User: A minibinder covers a surface of strands, loops and helix on a YgiT-type zinc finger protein from Bacillaceae.

Target: MILAPEKNDYRVKTTCSCGNTAKRREGNSEFFIGPRKIIIKNIPHFYCSYCDKEIFDSTLGTEDLLMYAFKNNMNEVDWNEKSLYI

Starting binder: HLYEEYRKSISEKEFRKFFEKNPKLMKKILKEGRKIMRERGITEISDEQLLRILEEIFKKFGIKPSEKEAKYFFAFAYPLLKKFIN

Co-folded model of the target and the binder:
Amino acid sequence: MILAPEKNDYRVKTTCSCGNTAKRREGNSEFFIGPRKIIIKNIPHFYCSYCDKEIFDSTLGTEDLLMYAFKNNMNEVDWNEKSLYI
Amino acid sequence: HLYEEYRKSISEKEFRKFFEKNPKLMKKILKEGRKIMRERGITEISDEQLLRILEEIFKKFGIKPSEKEAKYFFAFAYPLLKKFIN
Repeated sequence: MILAPEKNDYRVKTTCSCGNTAKRREGNSEFFIGPRKIIIKNIPHFYCSYCDKEIFDSTLGTEDLLMYAFKNNMNEVDWNEKSLYI
Repeated sequence: HLYEEYRKSISEKEFRKFFEKNPKLMKKILKEGRKIMRERGITEISDEQLLRILEEIFKKFGIKPSEKEAKYFFAFAYPLLKKFIN
């Protein structure tokens, strides 16, 4: 008997609010903390090409990274380096 | 509309002082706002909806913000809640 591969929660796509499929990617995205723009480089997200919209998972600690960048007067921060800061 | 007006009128220096006074509160407000949006099926938040949601959160947390402080909370929450929808 061959065990089925472990099913994981890996998602390569999600459904955009417009009803179309948004595909997983990594890329640079702009965020705001109040009036300040902060770029997060290489952040994983979903992209809906129909809406030209990025969809971000609120559970990945992105807000903590943004607050760190804001506190330290940074205009950009790399997602791949977040363990160094938070 | 309202966020753009607030962003242009807000001093980043004064916003930073406000933010640094209670950073954990700002994070709690975002978390509660997201919870409310999720519970009510809100996928595209309007200015009016956010004002009402923030009023509910202030009441829940026992916060009585001045007009200026309410403006800062709005300017903080709007871009983040708009960006991080589920």

How are swaps judged?

Model: Each variant is compared with the parent, the best design so far. All structures and outcomes are computed, and none is confirmed by experiment.

User: What does R34S do?

Model: It ranks level with the parent. Serine in helix 2 gives up a salt bridge to target E63 and only grazes target S58, suggesting that the bridge is dispensable.

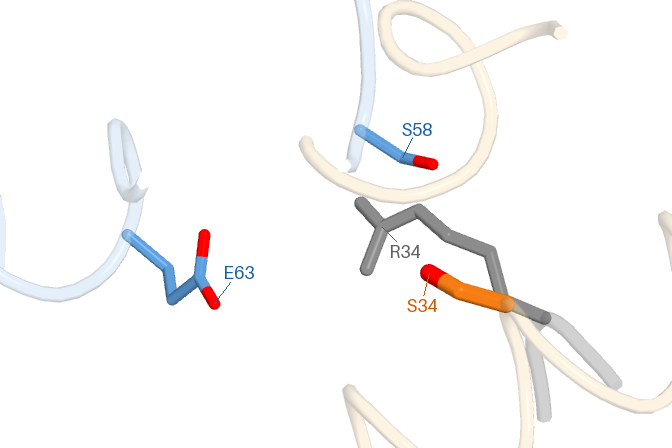
R34S near target S58 and E63, with the old side chain gray, the new one orange and target residues blue. These views use one predicted model apiece and draw its polar contacts as dashes; the text follows the consensus of the predictions, so the two can differ.

User: And F15D, in the same helix?

Model: It scores far below the parent. Phenylalanine covers target I33, G34, P35 and F70, while aspartate reaches only the last two. A charge probably suits this nonpolar patch poorly.

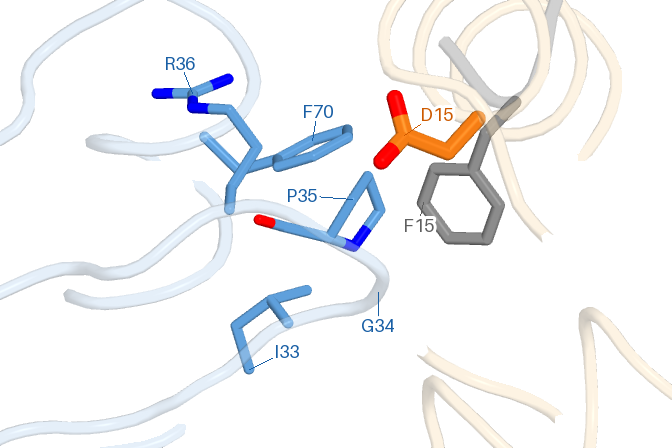
F15D beside target I33, G34, P35 and F70.

User: What about E12N+F15L?

Model: The pair ranks far worse. Asparagine loses the salt bridge to target R36, and leucine keeps target I33 and F70 but misses G34 and P35. Either swap could be responsible.

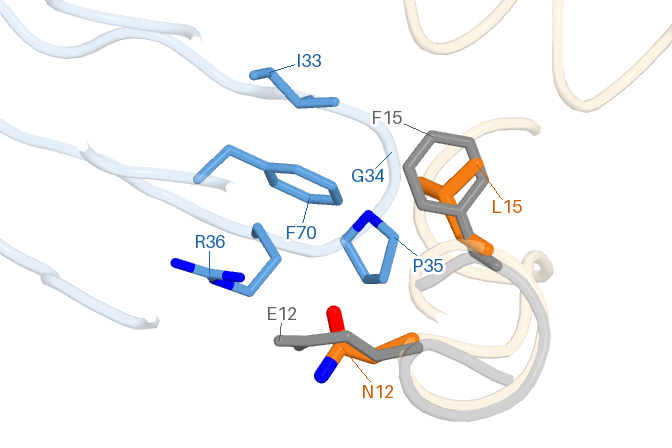
E12N+F15L with target I33, P35, R36 and F70.

User: How does L30Y+P79G fare?

Model: It scores about the same. Tyrosine lies against target E63 as leucine does, while glycine in helix 4 retains little of proline's contact with target F32.

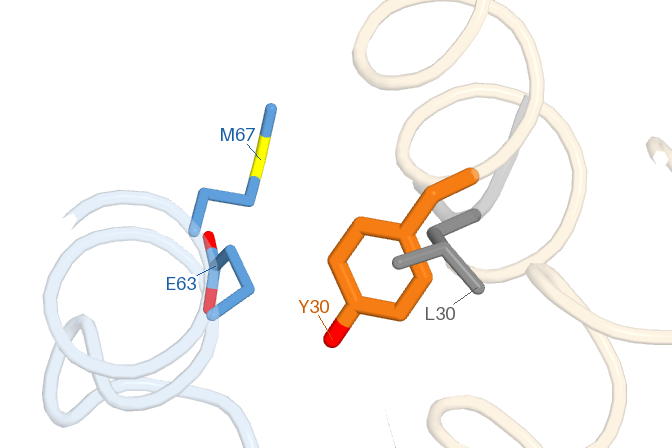
L30Y near target E63 and M67.

User: What happens with P23S?

Model: It ranks better and becomes the parent. Proline has no lasting target contact, serine just brushes target M67, and binder E12 gains contact with target F70. Removing proline might let helix 2 settle differently, but the contacts offer little explanation.

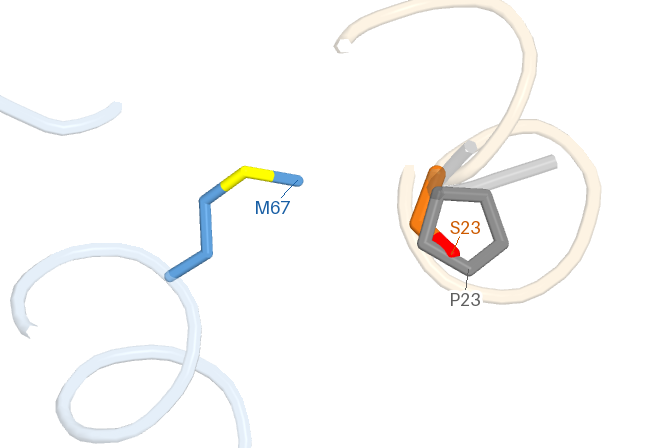
P23S near target M67.

User: And I10M+A75V?

Model: This variant scores above the parent, and both swaps carry forward. Methionine keeps the binder loop against target P35, while valine in helix 4 rests on target G34, which alanine hardly reaches. A larger side chain may fill space beside that glycine, though neither swap is tested alone.

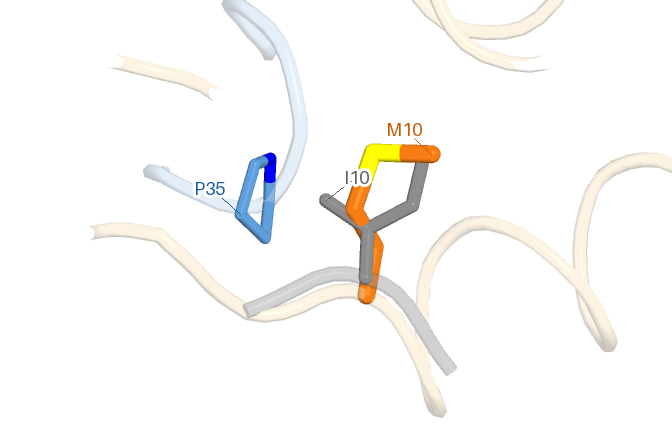
I10M beside target P35.

User: What does R16K do in helix 2?

Model: It is expected to reduce affinity. Lysine still touches target F70 and hydrogen bonds to target N73, but its backbone partner on the target shifts from F70 to K71. Arginine's branched tip may fit this site better, despite the like charge of target R36 nearby.

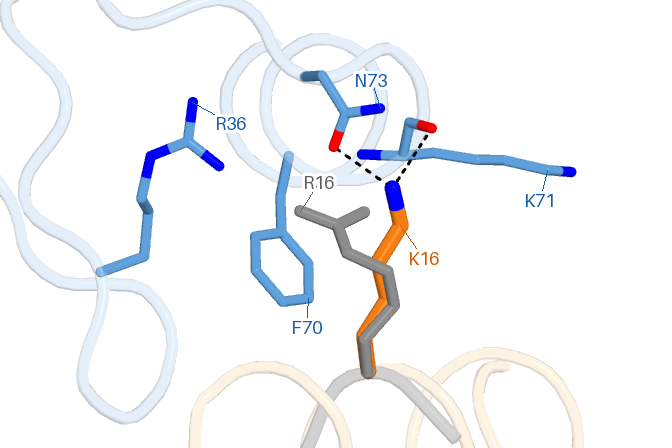
R16K among target R36, F70, K71 and N73.

User: What if S23P restores the proline?

Model: The ranking hardly moves, so serine stays. Both residues skim target M67, and binder E12 loses contact with target F70. Serine's earlier advantage does not show in this parent, which argues against a general penalty for proline here.

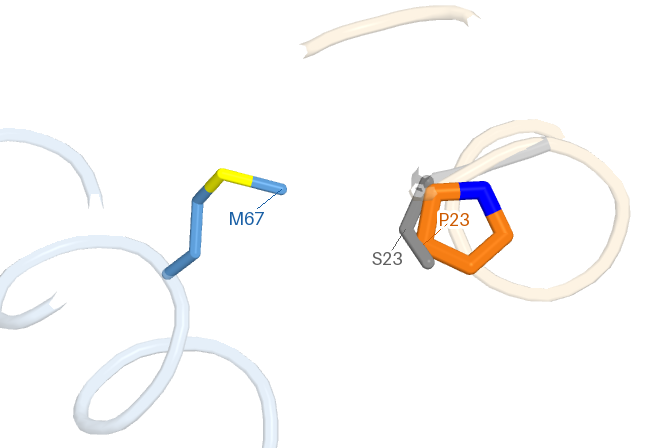
S23P near target M67.

User: How about N86W, at the binder's tail?

Model: Predicted affinity is essentially unchanged. A hydrogen bond to target S58 gives way to one from the binder backbone to target R11, and the large ring finds no steady contact.

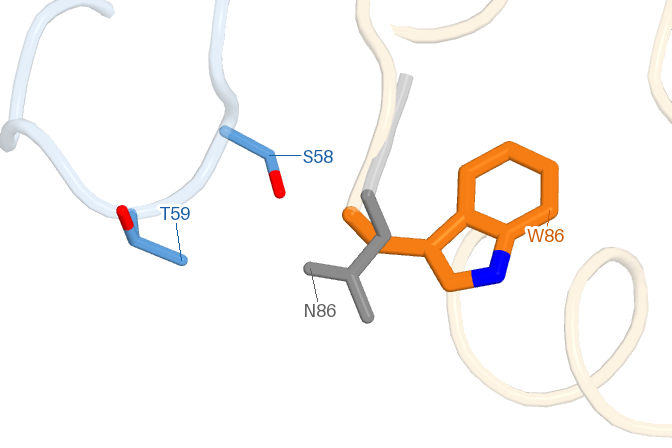
N86W near target S58 and T59.

User: And S23M?

Model: It ranks alongside the parent. Methionine makes fuller contact with target M67, and binder I85 meets target R11, but binder K83 loses a hydrogen bond to the backbone of target E30. These changes may cancel out.

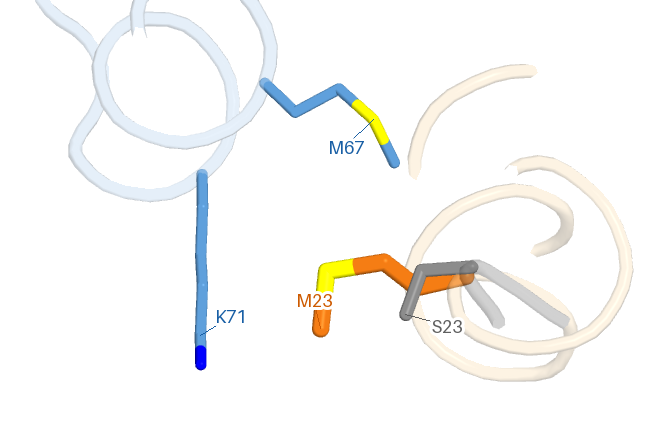
S23M with target M67 and K71.

User: What does L80I do in helix 4?

Model: It ranks far worse. Leucine lightly touches target F32, I33 and L66, and isoleucine lightly touches target F32 and E63. Such faint contacts do not explain the drop. Branching next to the backbone might disturb the helix or the binder's own core.

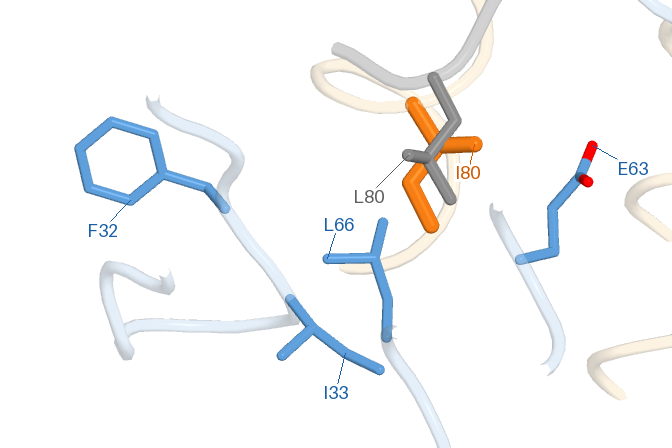
L80I near target F32, I33, E63 and L66.

User: And K71E, in the same binder helix?

Model: It is expected to enhance affinity and joins the parent. Neither residue makes a steady target contact, so the cause is unclear. Reversing a charge on this lysine-rich binder might improve its internal or long-range electrostatics.

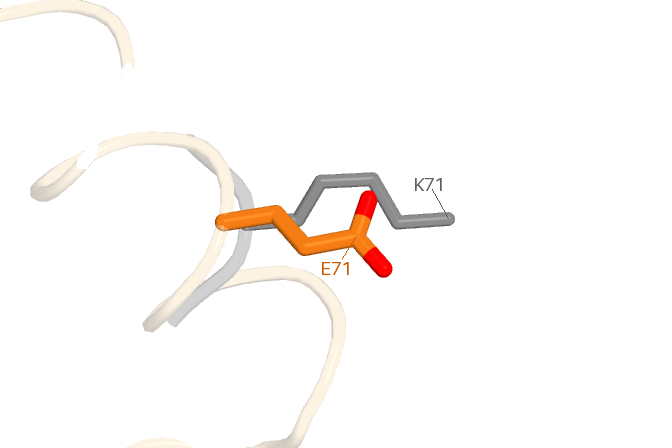
Binder swap K71E, with no target residue close enough to draw.

User: How does L30N+K83N compare?

Model: It scores on a par with the parent. Binder N30 hydrogen bonds to target E63 in place of leucine's nonpolar contact. Binder N83 no longer leans on target F56 but keeps the backbone pairing with it, which needs no particular side chain.

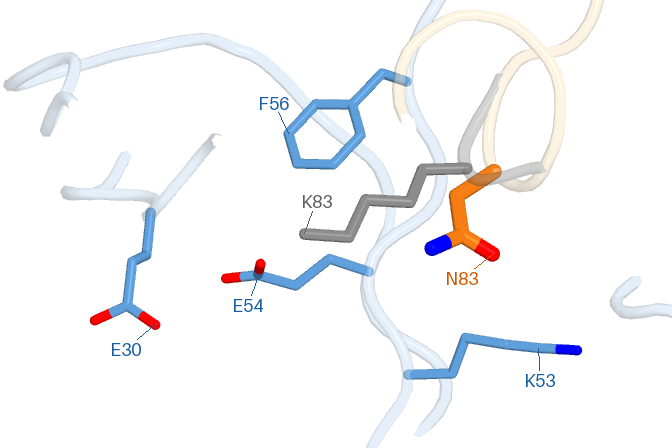
K83N near target E30, K53, E54 and F56.

User: What about E12D?

Model: The rank holds steady. The shorter acid loses its close fit against target R36 and F70 but keeps the salt bridge to R36, so length seems to matter little here.

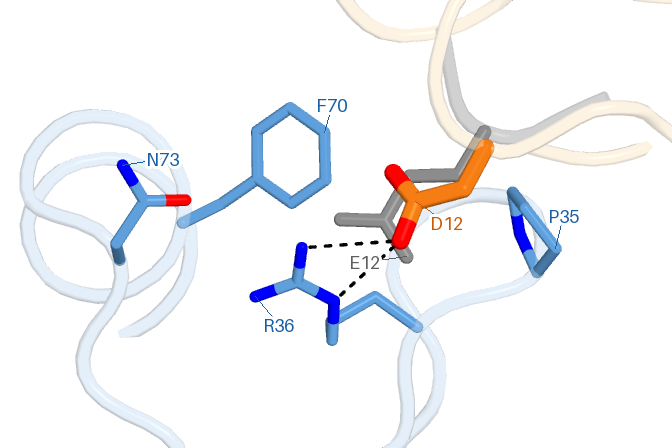
E12D with target P35, R36 and F70.

User: And F15Q+F19Q?

Model: Together they score below the parent. Binder Q15 loses target G34 and P35, while binder Q19 loses target F70 and K71 and adds a hydrogen bond to the backbone of target M67. That bond apparently cannot replace the broad nonpolar surface of two rings.

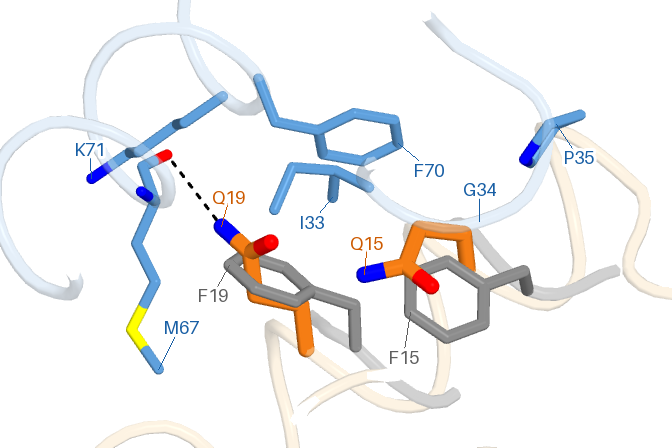
F15Q+F19Q facing target I33, P35, M67 and F70.

User: What does Y3M+F84V do?

Model: A large reduction in affinity is predicted. Position 3 in helix 1 loses only a faint contact with target F32. In the tail, valine keeps target F56 and S58 but no longer reaches F31 and T62. The missing ring at 84 seems the likelier cause, though no variant isolates it.

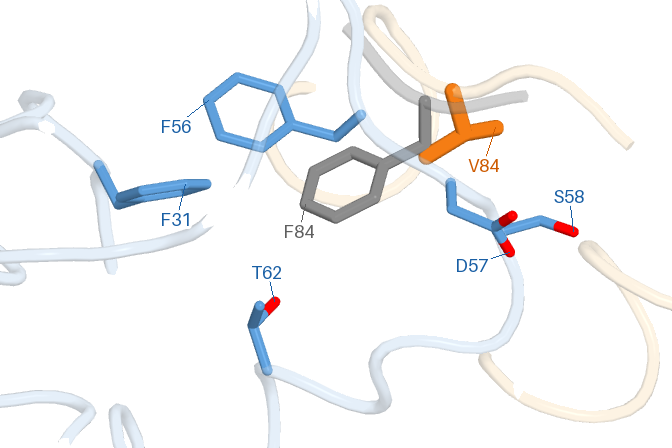
F84V among target F31, F56, S58 and T62.

User: How about R16M+F19L?

Model: It ranks worse. Methionine touches target F70 and K71 but lacks arginine's hydrogen bonds to target N73 and the F70 backbone. Leucine keeps target M67 and F70 and loses K71. Both swaps may contribute.

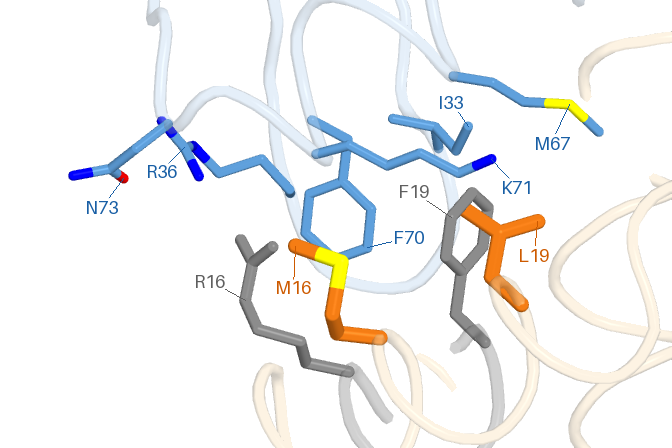
R16M+F19L near target M67, F70, K71 and N73.

User: Which design is best overall?

Model: The one carrying I10M+P23S+K71E+A75V ranks far better than the start, with a confidently predicted interface.

Its sequence: HLYEEYRKSMSEKEFRKFFEKNSKLMKKILKEGRKIMRERGITEISDEQLLRILEEIFKKFGIKPSEKEAEYFFVFAYPLLKKFIN

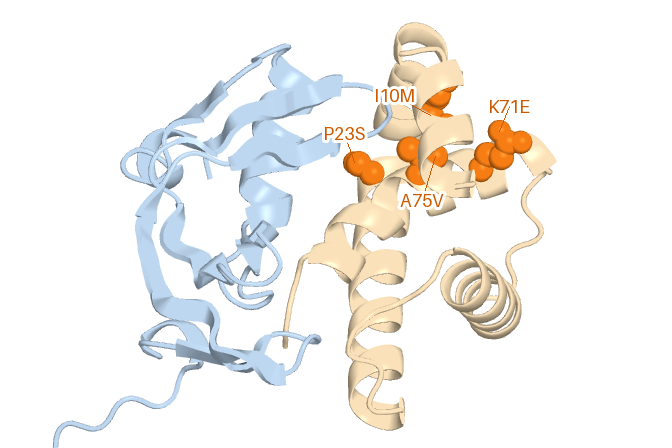
The final complex, with the target pale blue, the binder pale orange and side chains that differ from the start as orange spheres.

User: What does this target want from a binder?

Model: The predictions favor aromatic rings at binder positions 15 and 19, over target I33, P35, M67 and F70, and at 84, against target F31, F56 and T62. They also favor arginine at 16 for hydrogen bonding, leucine at 80, and probably an acid of either length at 12, facing target R36. Support for the rings at 19 and 84 and the charge at 12 comes only from combined swaps.

Binder M10 and V75 help as a pair beside target P35 and G34, and glutamate at 71 helps without direct contact. Binder positions 23, 30, 34, 79, 83 and 86 tolerate the changes tried. The predictions disfavor aspartate at 15, lysine at 16, isoleucine at 80, and variants that trade the rings at 15, 19 or 84 for smaller or polar side chains.